# Mutating an antibody Fv against KhpA

The target is the RNA-binding protein KhpA from Candidatus Beckwithbacteria bacterium.

Target sequence: MQELLHYILEGIVDHPEDIEIRGNESEFGFINLEVKVNPEDMGKVIGKRGQTIGAIRKLLRVKAIKLGKRFQLTLLDEQQKD

Starting heavy (HC) and light (LC) chains, each numbered sequentially: VH: QVQLVQSGAEVKKPGSSVKVSCKASGGFRSFTGISWVRQAPGQGLEWMGWILPKKGVTNYAQKFQGRVIITADESSNTAYMELNSLKSEDTAVYYCAKHLEWIIIGREVYFLDGLDIWGQGTMVTVSS VL: DIVLTQTPLSLPVSLGDQASISCRSSQSLLHSNGYNYLHWYLQKPGQSPKLLIYKASNRASGVPDRFSGSGSGTDFTLKISRVEAEDLGVYFCSQSTYGGRQTFGAGTKLELK

Computed backbone of the complex, before any changes:
């Protein structure tokens, strides 16, 4: 899951060194994923009307179904820091 | 919920080695991180290092570099901490603990979050 | 070396009191990703530490809402809004901001007057 997500993001962003993927997995197989990218890359990852991030979620869902797992993907913005 | 069960207490002589085990009930997840932390009698907590069991990647505290070896066996869902060249100052309770979350920055895995599940501790006494 | 200084070292209370424990870091714990990797633990006699607060202000699973953490950079506080008997023990802060290498404060003993 996280390896596929990182691979996709590396192909999209201009600043791959700034990719951060954070996560955990519950004992019931629910995977929480949080992603942060360089602010200049946010538009590329979201895409017009969310189409790119939506496609990323669809690909991850196919992988998750194959593994028998569920997930949530959150894209963090800069305003989450204090 | 993962439980961490450690091996029993040990009494060792100076100059010898100790190997403490930590079995994860329910096994290791893809990016589960395990730290080893010790506590000398009447003293604070001291971090020794962590391992990513699924990849075998380790990170050691500088103080223990060269004396500590942290390993894992995926088939038995067990992590190990071996401390060599024991001294009386190494008398402590040794804990294994699981990190709450992993983080990938660039291509490296780090464990920056808190330790949410702790083993029961293993008393190691080093005496002559 | 990151030094965490806890104050007070001993905090006598009556049940129902509000308690406040300070943790001060020798260097900023604010990571370049915007989080403060400062954590709080409770250790009761003969027990392993238990995680209370992670990343300065987030309660761990199962931790009552009477516990709260605050602060940023070098100054952090753990507050207990109404102390219960089960809250007695030694409180440790820890940090992991710099490559996940951890250091711990010396502890604060919360005890009855």

All structures and outcomes here are computed predictions, not measurements.

## Step 1: HC Ile105 to Arg

HC Ile105 sits in CDR-H3, with unknown contacts because the starting design cannot be placed reliably on the target. Mutating it to Arg strengthens predicted binding, making this the running best. The binder now adopts a defined pose, with Arg grazing target Glu17, Ile19 and Glu20. Its positive charge probably suits this acidic patch.

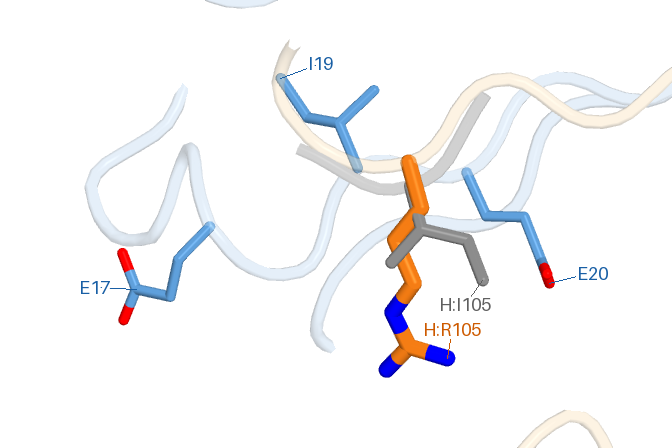
HC Ile105 (gray) to Arg (orange), with target Glu17, Ile19 and Glu20 (blue). Each close-up shows one of several predicted models, with close polar atoms joined by dashes; only those that persist from model to model count as bonds in the text.

## Step 2: HC Leu100 to Gln

HC Leu100, in CDR-H3, only brushes target Asn24. The Gln variant's predicted binding is on par with that of the running best, so Leu stays. Gln makes the same marginal contact, and new contacts elsewhere, with target Ser26 and His6, bring no clear benefit.

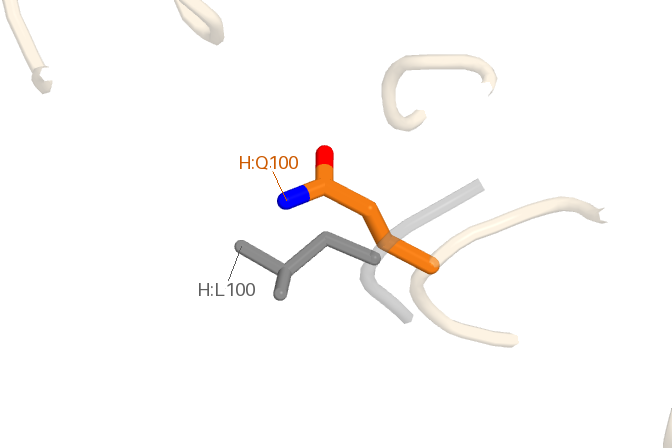
HC Leu100 to Gln, with no target residue near enough to draw.

## Step 3: HC Arg29 to Lys, Arg105 to Gln and Tyr110 to Glu

HC Arg29, in CDR-H1, rests against target Glu25. In CDR-H3, Arg105 skirts the acidic patch and Tyr110 has no stable contact. Modeled together, these mutations appear to impair binding severely and are discarded. No reliable pose remains. Losing a positive charge and adding a negative one may disfavor this acidic surface, but no single mutation can be blamed.

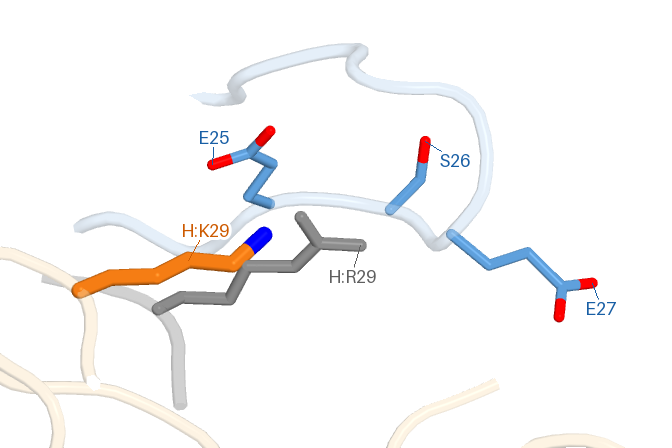
HC Arg29 to Lys, with target Glu25, Ser26 and Glu27.

## Step 4: HC Trp102 to Arg

HC Trp102, in CDR-H3, lies against target Gln2, Gly23 and Asn24 and pairs its backbone with that of Gly23. Arg here weakens predicted binding, so Trp stays. The pose becomes uncertain, suggesting that a flexible, charged side chain cannot replace the broad indole ring.

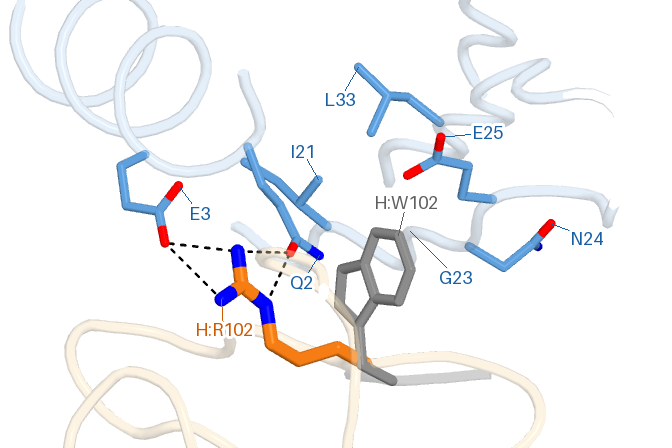
HC Trp102 to Arg, with target Gln2, Gly23, Asn24 and their neighbors.

## Step 5: HC Tyr110 to Asn

HC Tyr110 makes no lasting contact with the target. The Asn variant is predicted to bind about as well as the running best and is not adopted. Asn finds no steady partner either, so this position probably contributes little directly.

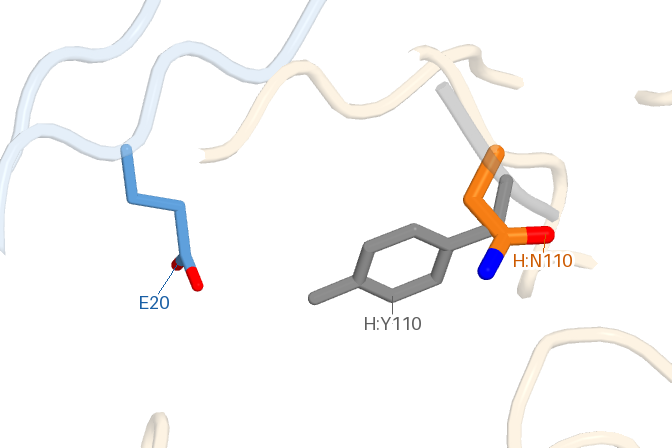
HC Tyr110 to Asn, with target Glu20.

## Step 6: HC Glu101 to Gln, HC Trp102 to Thr and LC Tyr35 to Asp

HC Glu101, in CDR-H3, touches target Gly23, while HC Trp102 covers target Gln2, Gly23 and Asn24. LC Tyr35, in CDR-L1, leans on and hydrogen-bonds to target Arg22. In the model, this combination impairs binding, and it is dropped. The binder cannot be placed with confidence. Losing both aromatic rings is a plausible cause, though the effects are not separated.

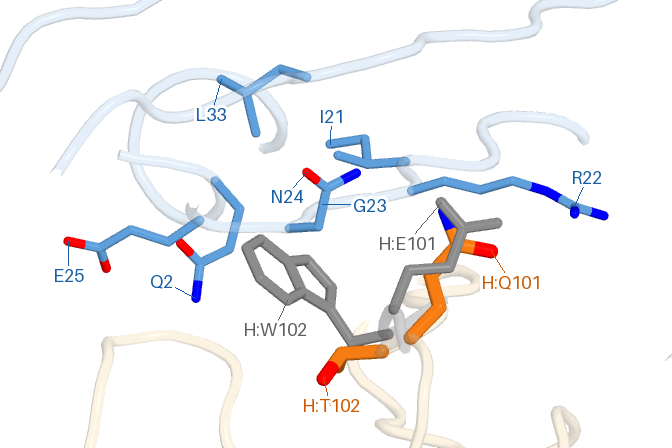
HC Trp102 to Thr and Glu101 to Gln, with target Gln2, Arg22, Gly23 and Asn24.

## Step 7: HC Phe31 to Asn, HC Ile103 to Met and LC Lys55 to Asp

HC Phe31 (CDR-H1) meets target Gln2 and Glu3, and HC Ile103 (CDR-H3) meets target Glu20 and Arg22. LC Lys55 (CDR-L2) holds a like charge near that arginine. Together the mutations weaken predicted binding and are not kept. No dependable pose emerges, so any attraction between Asp and target Arg22 goes unconfirmed.

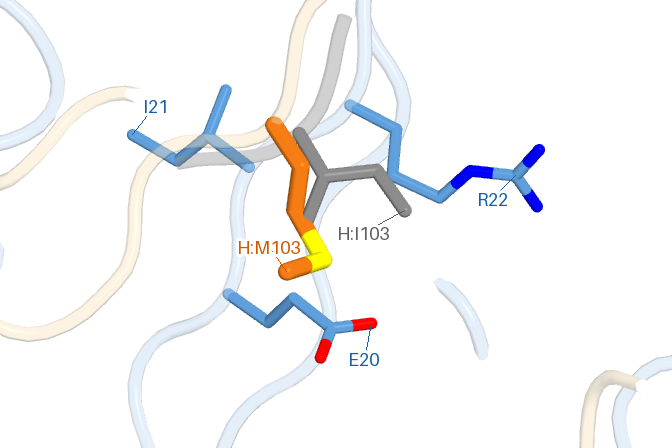
HC Ile103 to Met, with target Glu20, Ile21 and Arg22.

## Step 8: HC Arg29 to Trp, HC Tyr110 to Leu and LC Lys55 to Asp

HC Arg29 contacts target Glu25, HC Tyr110 has no regular partner, and LC Lys55 lies near target Arg22. This variant's predicted binding is far weaker than that of the running best, which stands. Its pose is unresolved. Removing two positive charges while adding an acid may be costly, although the contributions cannot be untangled.

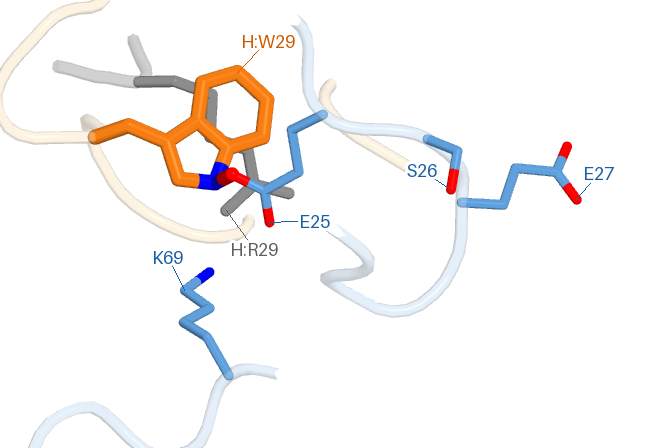
HC Arg29 to Trp, with target Glu25, Ser26, Glu27 and Lys69.

## Step 9: HC Phe31 to His, HC Ile104 to Phe and LC Asn33 to Trp

HC Phe31 rests on target Gln2 and Glu3. HC Ile104 (CDR-H3) touches target Gln2 and pairs backbones with target Ile21, while LC Asn33 (CDR-L1) hydrogen-bonds to target Glu20. The modeled combination appears to enhance binding and becomes the running best.

HC His31 hydrogen-bonds to target Gln2 and Glu3. HC Phe104 keeps the backbone pairing and spreads across target Gln2, Glu3, His6 and Ile21. LC Trp33 only skims target Glu20 and Lys36, and HC Gly106 loses a backbone hydrogen bond to target His6. Better polar contacts and broader packing on the target helix may outweigh the losses, but credit belongs to the set.

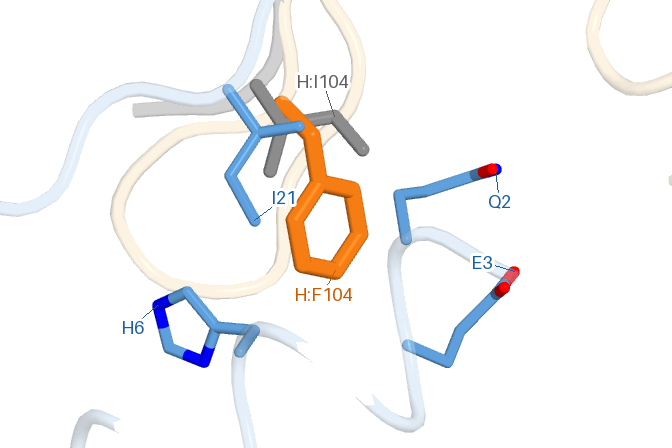
HC Ile104 to Phe, with target Gln2, Glu3, His6 and Ile21.

## Step 10: LC Lys55 to Gln

LC Lys55 still sits near the positive target Arg22. Changing it to Gln weakens predicted binding, so Lys stays. Gln makes only faint contact with that arginine, and the local contacts do not explain the loss. Lys may help by complementing the acidic surface beyond.

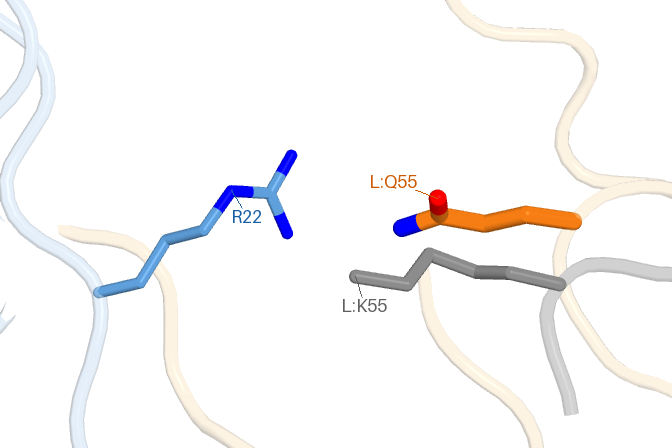
LC Lys55 to Gln, with target Arg22.

## Step 11: HC Arg29 to Asp

HC Arg29 now forms a salt bridge with target Glu25 as well as lying against it. The Asp variant is predicted to bind far more weakly than the running best and is rejected. It has no trustworthy pose, probably because charge reversal turns attraction into repulsion.

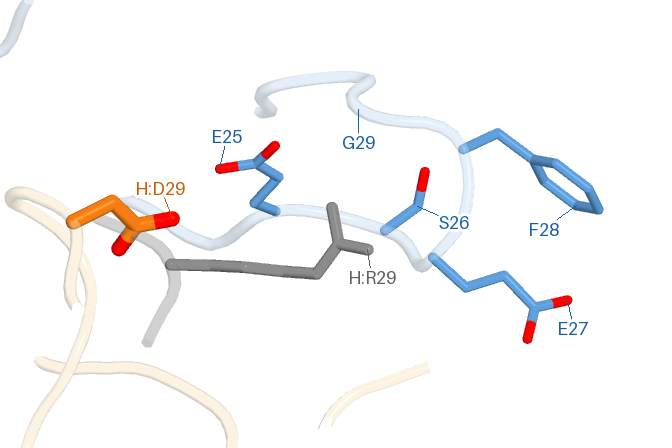
HC Arg29 to Asp, with target Glu25 through Gly29.

## Step 12: HC Trp102 to Tyr

HC Trp102 still covers target Gln2, Gly23 and Asn24. Modeled with Tyr, binding appears impaired, so Trp remains. Tyr keeps the backbone bond to target Gly23 and hydrogen-bonds to Gln2, but loses the packing against Asn24. Target Glu3 gains a salt bridge with HC Lys55 and loses its hydrogen bond with HC His31. The smaller ring probably covers this site less well.

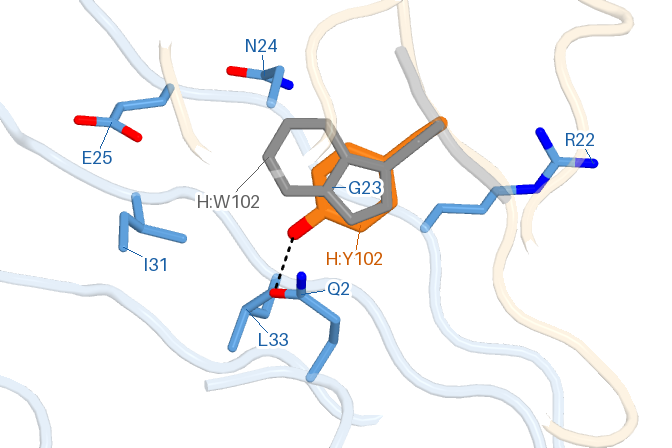
HC Trp102 to Tyr, with target Gln2, Gly23, Asn24 and nearby residues.

## Step 13: HC Trp102 to Ile

This mutation replaces the same ring, over target Gln2, Gly23 and Asn24, with a branched aliphatic group. It greatly weakens predicted binding and is discarded. No convincing pose is found. Alongside Arg and Tyr, this suggests that the site needs a large aromatic surface, and hydrophobicity alone is insufficient.

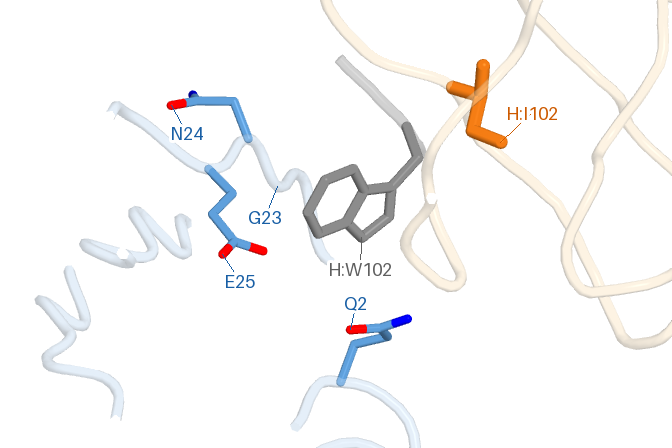
HC Trp102 to Ile, laid onto the earlier design's pose, with target Gln2, Gly23, Asn24 and Glu25.

## Step 14: HC Phe104 to Trp

HC Phe104 nestles against target Gln2, Glu3, His6 and Ile21. The Trp variant's computed binding is weaker than that of the running best, so Phe stays. Trp retains the same partners and backbone bond, leaving the loss unexplained by contacts. The bulkier ring may fit less comfortably.

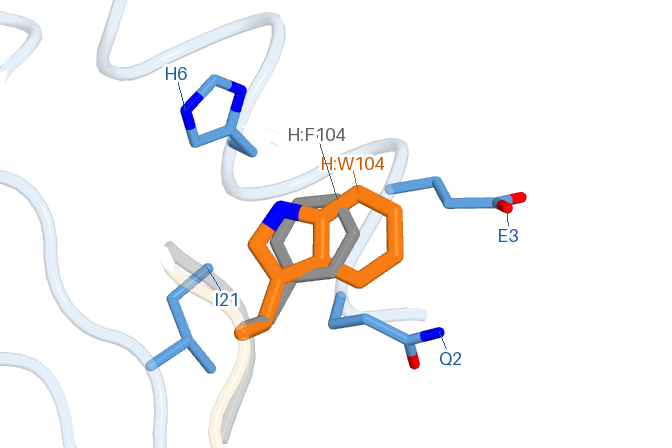
HC Phe104 to Trp, with target Gln2, Glu3, His6 and Ile21.

## Step 15: HC Ile103 to Leu

HC Ile103 lies against target Arg22. Leu appears to enhance modeled binding and is carried forward. It touches the same arginine, but its surroundings shift. HC Gly106 pairs backbones with target Ile19, HC Glu101 reaches target Asn24, and LC Trp33 hydrogen-bonds to target Glu20. Meanwhile, target Gln2 loses its hydrogen bond with HC His31 and its packing with HC Trp102, and target Ile21 loses its packing with HC Phe104. Moving the side-chain branch away from the backbone may let the loop settle better.

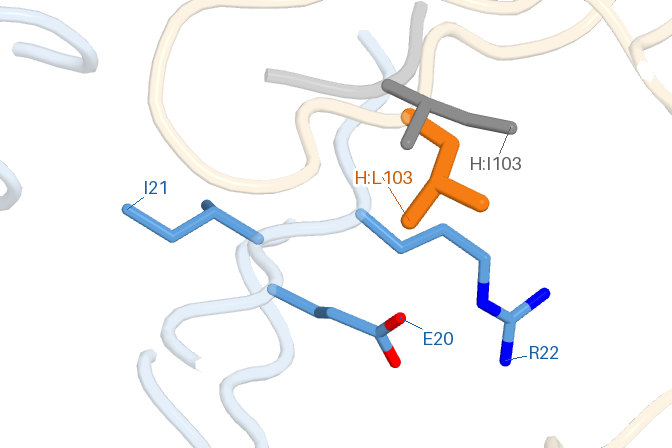
HC Ile103 to Leu, with target Glu20, Ile21 and Arg22.

## What KhpA wants from a binder

The best design, from step 15, carries HC His31, Leu103, Phe104 and Arg105, plus LC Trp33. It is predicted to bind far better than the start, with moderate confidence in its interface.

Final sequences: VH: QVQLVQSGAEVKKPGSSVKVSCKASGGFRSHTGISWVRQAPGQGLEWMGWILPKKGVTNYAQKFQGRVIITADESSNTAYMELNSLKSEDTAVYYCAKHLEWLFRGREVYFLDGLDIWGQGTMVTVSS VL: DIVLTQTPLSLPVSLGDQASISCRSSQSLLHSWGYNYLHWYLQKPGQSPKLLIYKASNRASGVPDRFSGSGSGTDFTLKISRVEAEDLGVYFCSQSTYGGRQTFGAGTKLELK

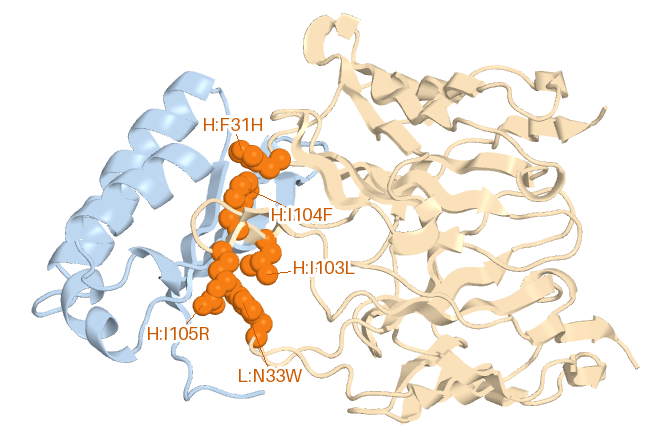
The final complex, with the target pale blue, the binder pale orange and the mutated side chains as orange spheres.

The predictions favor a CDR-H3 that runs alongside a target strand, with HC Trp102, Phe104 and Gly106 pairing backbones with target Gly23, Ile21 and Ile19, respectively. Among the side chains tried, they prefer Trp at HC 102, Leu over Ile at HC 103, and Phe over Trp at HC 104.

Around this core, they favor positive charges facing the target's acids: HC Arg29 with Glu25, HC Arg105 with Asp18 and Glu20, and the untested HC Arg107 with Glu10. HC Glu101 and LC Tyr35 hold target Arg22, HC His31 bonds to target Glu3, and LC Trp33 spans the target strands around Glu20 and Lys36, though none of these four is tested alone.

HC 100 and 110 appear to tolerate the single mutations tried. The predictions argue against an acid at HC 29, replacing the indole at HC 102, and neutralizing LC Lys55 merely because a like charge is nearby.